The site on this putative thioesterase domain-containing protein from an unclassified Lysobacter poses a problem of mixed chemistry. A short stretch of helix presents a leucine among charged and polar side chains, with a glutamate toward one end and a histidine and arginines toward the other. A binder has to cover the greasy part without stranding the charges around it.

Target: MTVEIHPKLLAEFNAMLPLQHMQARVLDYDGRRMRIAAPLAPNLNDKGTAFGGSMASLMTIGGWLLVSQNLMDDTCHPDVFVTESSSHFSRIVTTDMIATVWLAANSFESLALQMHRRGKVRVRTEAKIEGADGITGAVMSAVYAAIIK

Starting binder: SKLEKDKQLMDSLLDYIEKMFDNPGLSKSDILDIIISAYEIFVKNVDNKELIKEFKKDLVFYLKVLAKMP

Predicted structure:
Amino acid sequence: MTVEIHPKLLAEFNAMLPLQHMQARVLDYDGRRMRIAAPLAPNLNDKGTAFGGSMASLMTIGGWLLVSQNLMDDTCHPDVFVTESSSHFSRIVTTDMIATVWLAANSFESLALQMHRRGKVRVRTEAKIEGADGITGAVMSAVYAAIIK
Amino acid sequence: SKLEKDKQLMDSLLDYIEKMFDNPGLSKSDILDIIISAYEIFVKNVDNKELIKEFKKDLVFYLKVLAKMP
């Protein structure tokens, strides 16, 4: 099942110059998991393998997109900021990369209620990077603040 | 004060409903019944018309979210 990403959010994602240089692209969203892809070649470290900063960036922007997609509607365009993140790099990645991001707890419904009531919410996400072999090379836990203007 | 106690009751009821949206064992009908019960509890214990109006506004939004759930 594929859920359509808000065209305005997709345009914002594609307009970010750092993401353009990484050649990052949205793969899909199934209502639970957001997936972002990037090729290896523009994301090499000094050793010729996947740059950890690129992996962290993909996981971070995947969370931003996940949270924004689910808290944005016709009447609400919250500002979403990553406030904390922690990455663990467990395996060298030598292929193109996929970042997958999801909520660690709460439903998006309960977060929407909190946003409505308080004008802000903290959202915890989990993410992983997989290479082409499907093996996880990195994971991230992150917290986002979403705030109504 | 009475105002502070009424606001605490409102916050407690809203917090409870929000948690029930995260409960996988509850149906939409169960959550609807909880919302109705929360409204009944609040209006039985609170005379402040402005707070009741605020509470209704929040519950109407919660009902809109509930209606969109699969």

All structures and binding outcomes here are computational predictions, not measured results. The binder is a 70-residue minibinder that meets the site mainly with helices 1 and 3. Its residues are numbered up to 70, while those from N106 to R118 belong to the target. Each design is built on the template, the best sequence so far, and compared with it.

## Design 1: E18K and F61Y

In helix 1, E18 lies against the target's L113 and forms a salt bridge with R117. In helix 3, F61 rests on L113 and H116. With both swapped, the modelled interface deteriorates sharply, and the binder has no reliable placement. Lysine would face a like charge and tyrosine brings a hydroxyl to a greasy contact, so either could be responsible.

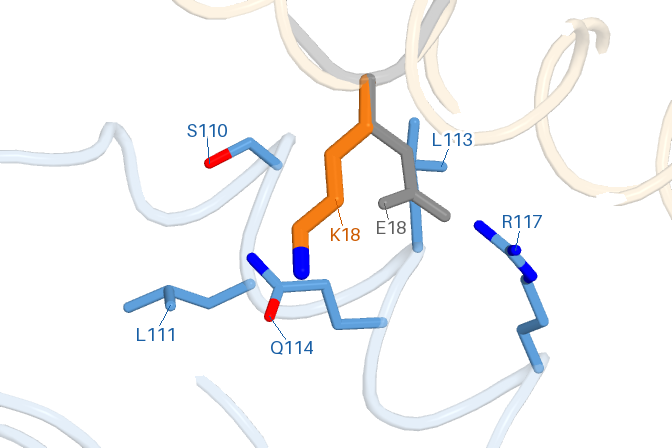
E18K, overlaid on the earlier pose near L113, Q114 and R117, with the old side chain gray, the new one orange and the target's residues blue. The close-ups each come from a single predicted structure, whose polar contacts are dashed; the text counts only contacts that most of the models share.

## Design 2: E18S and F61T

The same residues flanking L113 now become small and polar. Again the modelled interface deteriorates badly, leaving the pose uncertain. Serine probably cannot reach R117, and threonine offers much less surface than a phenyl ring.

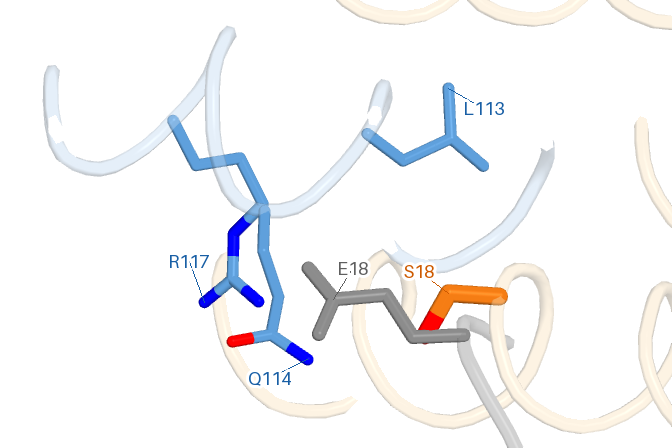
E18S beside the target's L113, Q114 and R117.

## Design 3: V65R

V65, in helix 3, touches the target's E109 and L113. This swap alone makes the modelled interface deteriorate severely, and no dependable pose emerges. Arginine might pair with E109, but its bulk and charge probably do not fit so close to the leucine.

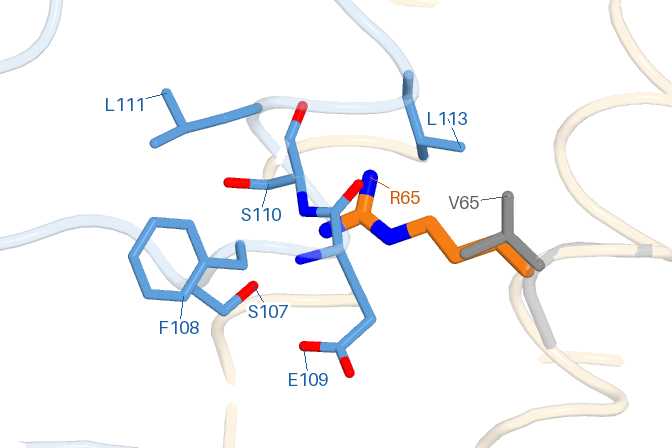
V65R, overlaid on the earlier pose near E109, S110 and L113.

## Design 4: D11N and E18D

Both helix 1 acids form salt bridges with R117, and D11 also makes a backbone hydrogen bond with it. The modelled interface deteriorates, and the binding geometry becomes unclear. One swap removes a charge and the other shortens its reach, which together may loosen the hold on the arginine.

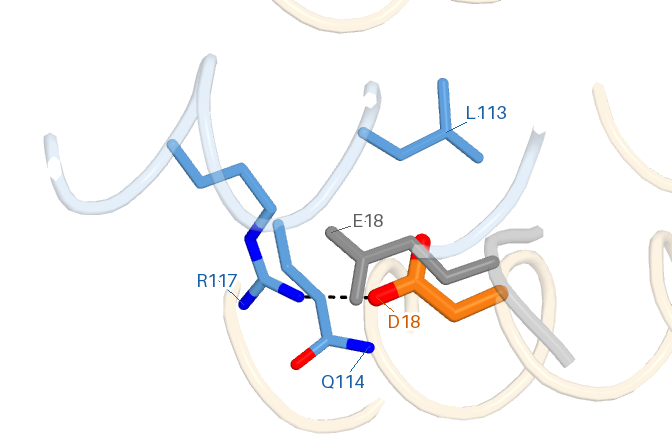
E18D with the target's L113, Q114 and R117.

## Design 5: M69R

M69 sits in the loop after helix 3 and leans on the target's E109. With arginine here, the modelled interface improves, and this design becomes the template. R69 keeps the contact and adds a salt bridge to E109, while the binder's F21 now touches that glutamate too. Unlike position 65, this peripheral spot probably has room for a long, charged side chain.

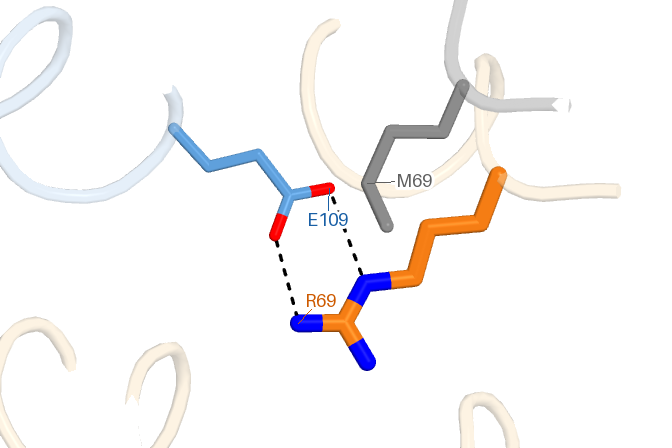
M69R next to the target's E109.

## Design 6: L14I and Y62H

L14 in helix 1 lies along R117, and Y62 in helix 3 touches L113. The pair of swaps makes the modelled interface deteriorate greatly, with no trustworthy pose to inspect. Isoleucine branches closer to the backbone and histidine is smaller and more polar, so either may spoil a close fit.

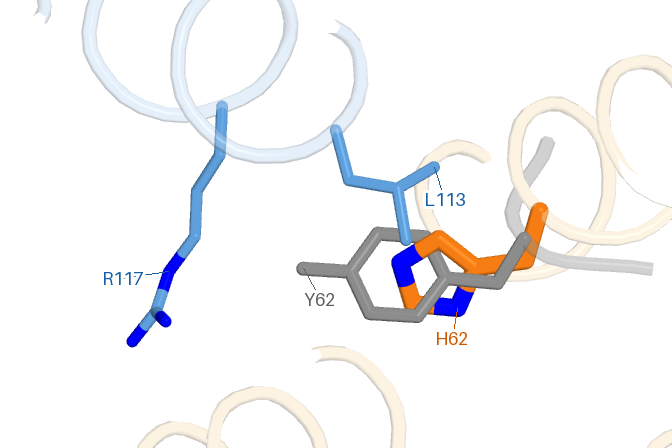
Y62H near the target's L113 and R117.

## Design 7: L14I and F21L

The same swap at L14, beside R117, now accompanies one at F21, which covers E109 and L113 from helix 1. Although both positions stay hydrophobic, the modelled interface deteriorates steeply and the placement is unresolved. Shape may matter as much as greasiness, though L14I is never tested alone.

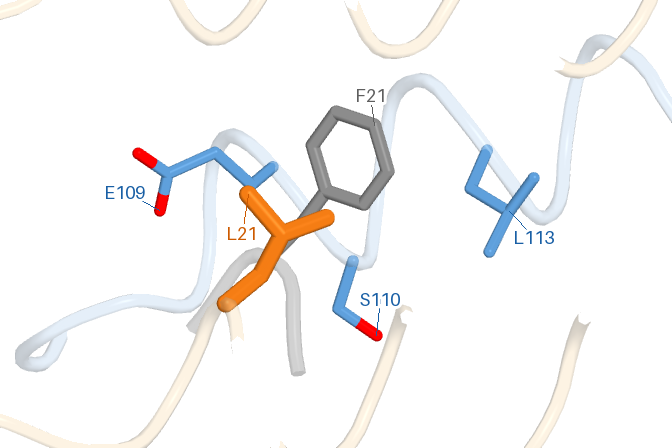
F21L beside the target's E109, S110 and L113.

## Design 8: D58F and F61M

D58, in helix 3, hydrogen-bonds to H116, and F61 spans L113 and H116. The result is a large deterioration of the modelled interface. F58 lies against R117, M61 retains the old ring's partners and E18 gains Q114, but D11 loses its backbone hydrogen bond with R117. Flexible methionine may be a poor substitute for a flat ring, although the contacts do not settle which swap costs more.

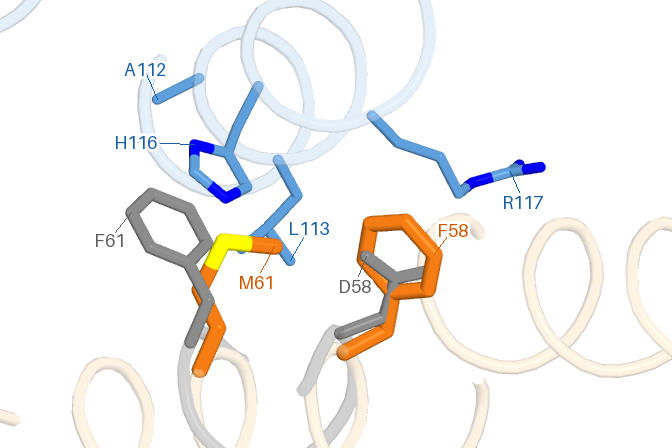
F61M and D58F with the target's L113, H116 and R117.

## Design 9: I36K and D58Y

I36, in helix 2, makes no lasting contact with the target, while D58 has its hydrogen bond to H116. Here the modelled interface improves, and both swaps join R69 in the template. Y58 settles against R117, E18 picks up Q114, and K36 stays clear of the target. An aromatic face suits an arginine, making tyrosine the likelier contributor, though it is not isolated. This also casts suspicion on F61M in the previous design.

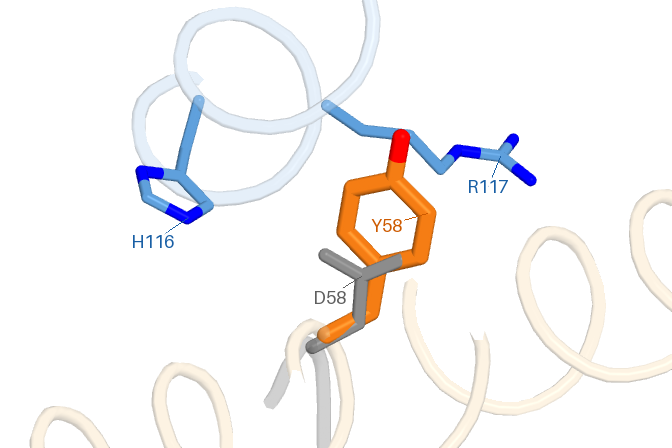
D58Y beside the target's H116 and R117.

## Design 10: L14Q and Y58E

L14 and Y58 both lie against R117. When they are swapped, the modelled interface deteriorates markedly. Q14 still meets the arginine, but E58 only grazes H116 and R117, and E18 loses Q114. The arginine seems to gain more from nonpolar cover than from another nearby acid.

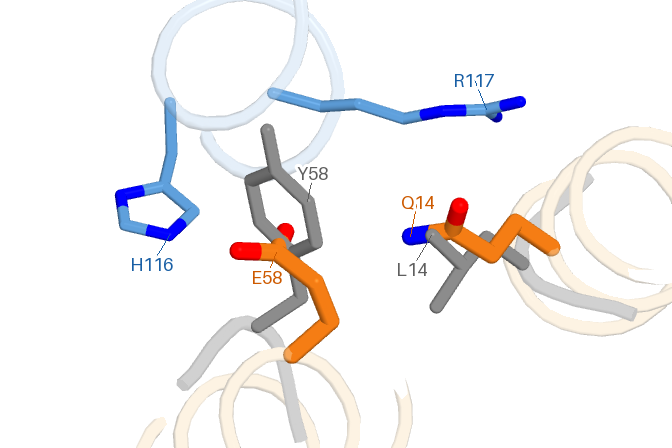
Y58E and L14Q around the target's H116 and R117.

## Design 11: F61L and Y62F

These neighboring rings both touch L113, with F61 also reaching H116. Conservative as the swaps look, the modelled interface deteriorates heavily and the binder cannot be placed with confidence. The cause could be the missing ring at 61, the missing hydroxyl at 62, or both.

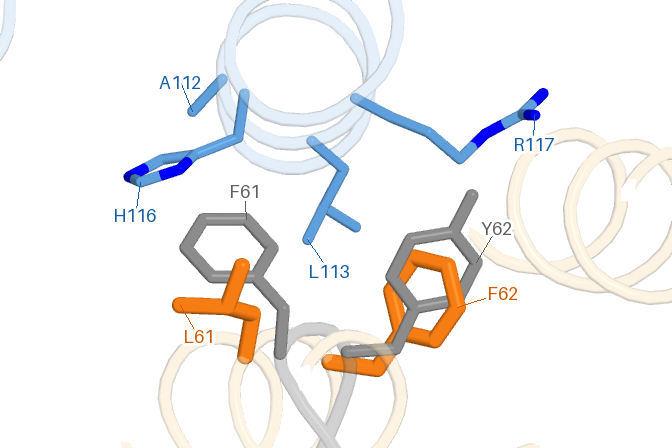
F61L and Y62F near the target's L113, H116 and R117.

## Design 12: E18W and F61P

E18 now touches L113 and Q114 while bridging to R117, and F61 still covers L113 and H116. A severe deterioration of the modelled interface follows, without a credible pose. Tryptophan cannot make the salt bridge, and proline probably disrupts helix 3 as well as removing the aromatic ring.

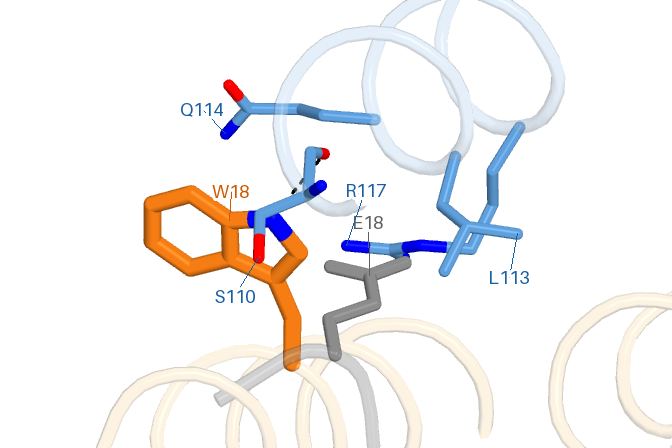
E18W among the target's S110, L113, Q114 and R117.

## Design 13: F21R and F61Q

Both phenylalanines contact L113, with F21 extending to E109 and F61 to H116. The modelled interface deteriorates drastically, and the model settles on no firm arrangement. Polar replacements probably strip the leucine of much of its hydrophobic cover.

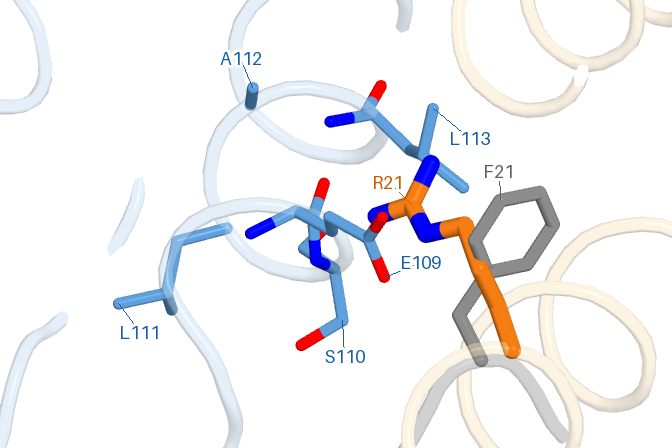
F21R, overlaid on the earlier pose near E109, S110 and L113.

## Design 14: D15E and E54K

D15, in helix 1, forms salt bridges with R117 and R118, whereas E54 in helix 3 has no persistent target partner. The modelled interface improves, so both swaps are carried forward. Yet E15 only brushes the arginines, and K54 does not engage the target. The contacts do not explain the gain, though they suggest that the salt bridges from position 15 are dispensable.

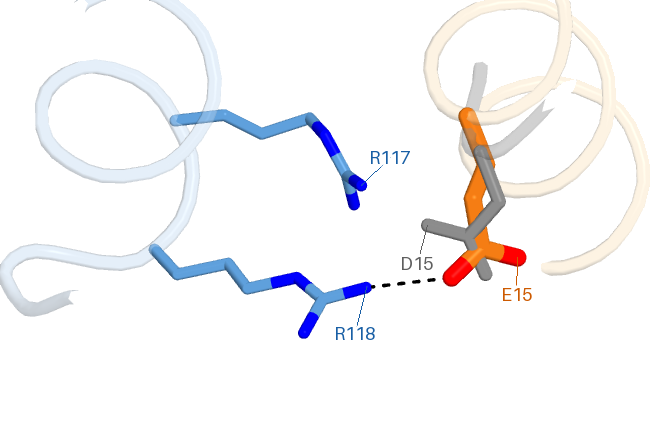
D15E beside the target's R117 and R118.

## Design 15: E18Y and D22L

E18 contacts L113, Q114 and R117. At the end of helix 1, D22 hydrogen-bonds to N106, S107 and S110, including the backbone of S107. With these swaps the modelled interface deteriorates substantially, and the pose is left in doubt. Leucine's side chain cannot supply those hydrogen bonds, nor tyrosine the charge for R117, so two polar anchors are probably lost together.

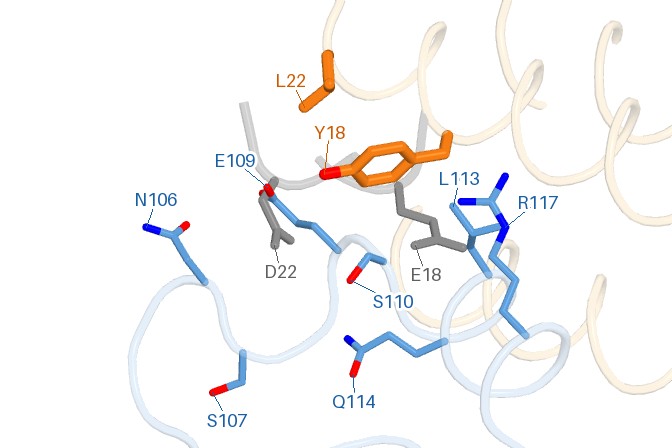
E18Y and D22L with the target's N106, S107, S110, L113 and R117.

## Design 16: F21H

F21 rests on E109 and L113, and this time it is swapped alone. The modelled interface deteriorates sharply. H21 still reaches L113 but touches S110 in place of E109. A ring is apparently not enough: the position seems to need phenylalanine's larger, nonpolar face, consistent with the designs carrying leucine or arginine here.

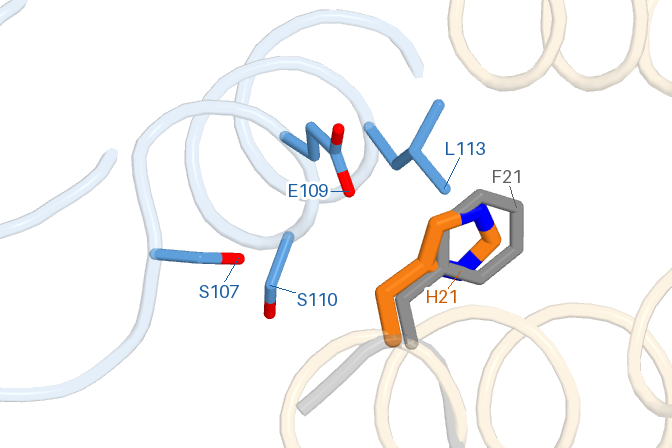
F21H near the target's E109, S110 and L113.

## Design 17: E18A and V65T

E18 bridges to R117 beside L113 and Q114, and V65 sits against E109 and L113. Once they are swapped, the modelled interface deteriorates greatly and no convincing pose remains. Alanine gives up the charge and reach, while threonine puts a hydroxyl where valine has a methyl. Either loss could matter.

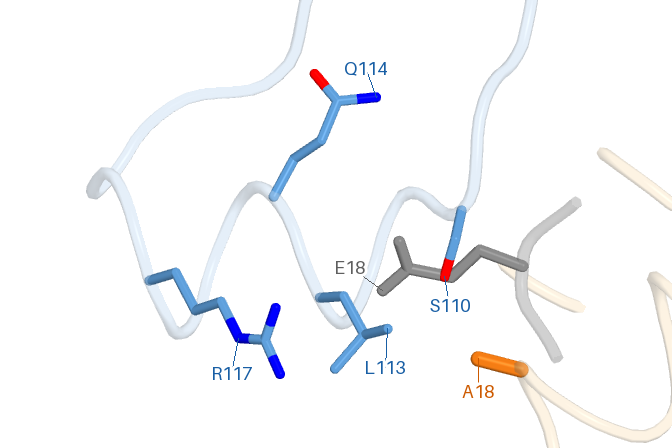
E18A with the target's L113, Q114 and R117.

## What the target wants

The best sequence is design 14, which carries D15E, I36K, E54K, D58Y and M69R. Its modelled interface is greatly improved over the start and is predicted with confidence.

Final binder: SKLEKDKQLMDSLLEYIEKMFDNPGLSKSDILDIIKSAYEIFVKNVDNKELIKKFKKYLVFYLKVLAKRP

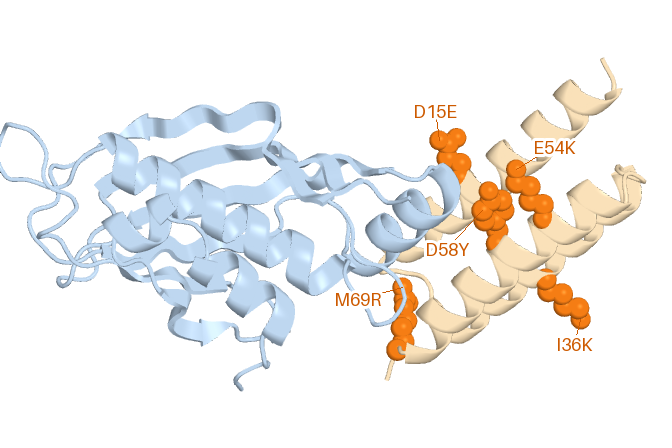
The whole final complex, with the target pale blue, the binder pale orange and the side chains that differ from the start as orange spheres.

The predictions favor a close, largely nonpolar enclosure for the target's L113, built from the binder's F21, F61, Y62 and V65. The evidence is most direct for phenylalanine at 21 and a compact side chain at 65. Every design that alters F61 or E18 also fares worse, though always with another swap present.

Around that center, the predictions favor acids at 11 and 18 to pair with R117, with leucine at 14 alongside it and tyrosine at 58 against both H116 and R117. At the other end, D22 supplies hydrogen bonds to N106, S107 and S110, and arginine at 69 pairs with E109. The changes to avoid are shrinking the rings around L113, crowding that leucine with polar or charged groups, and giving up the long acid at 18. Added charge appears best placed at the rim, where it can reach a partner without disturbing the hydrophobic center.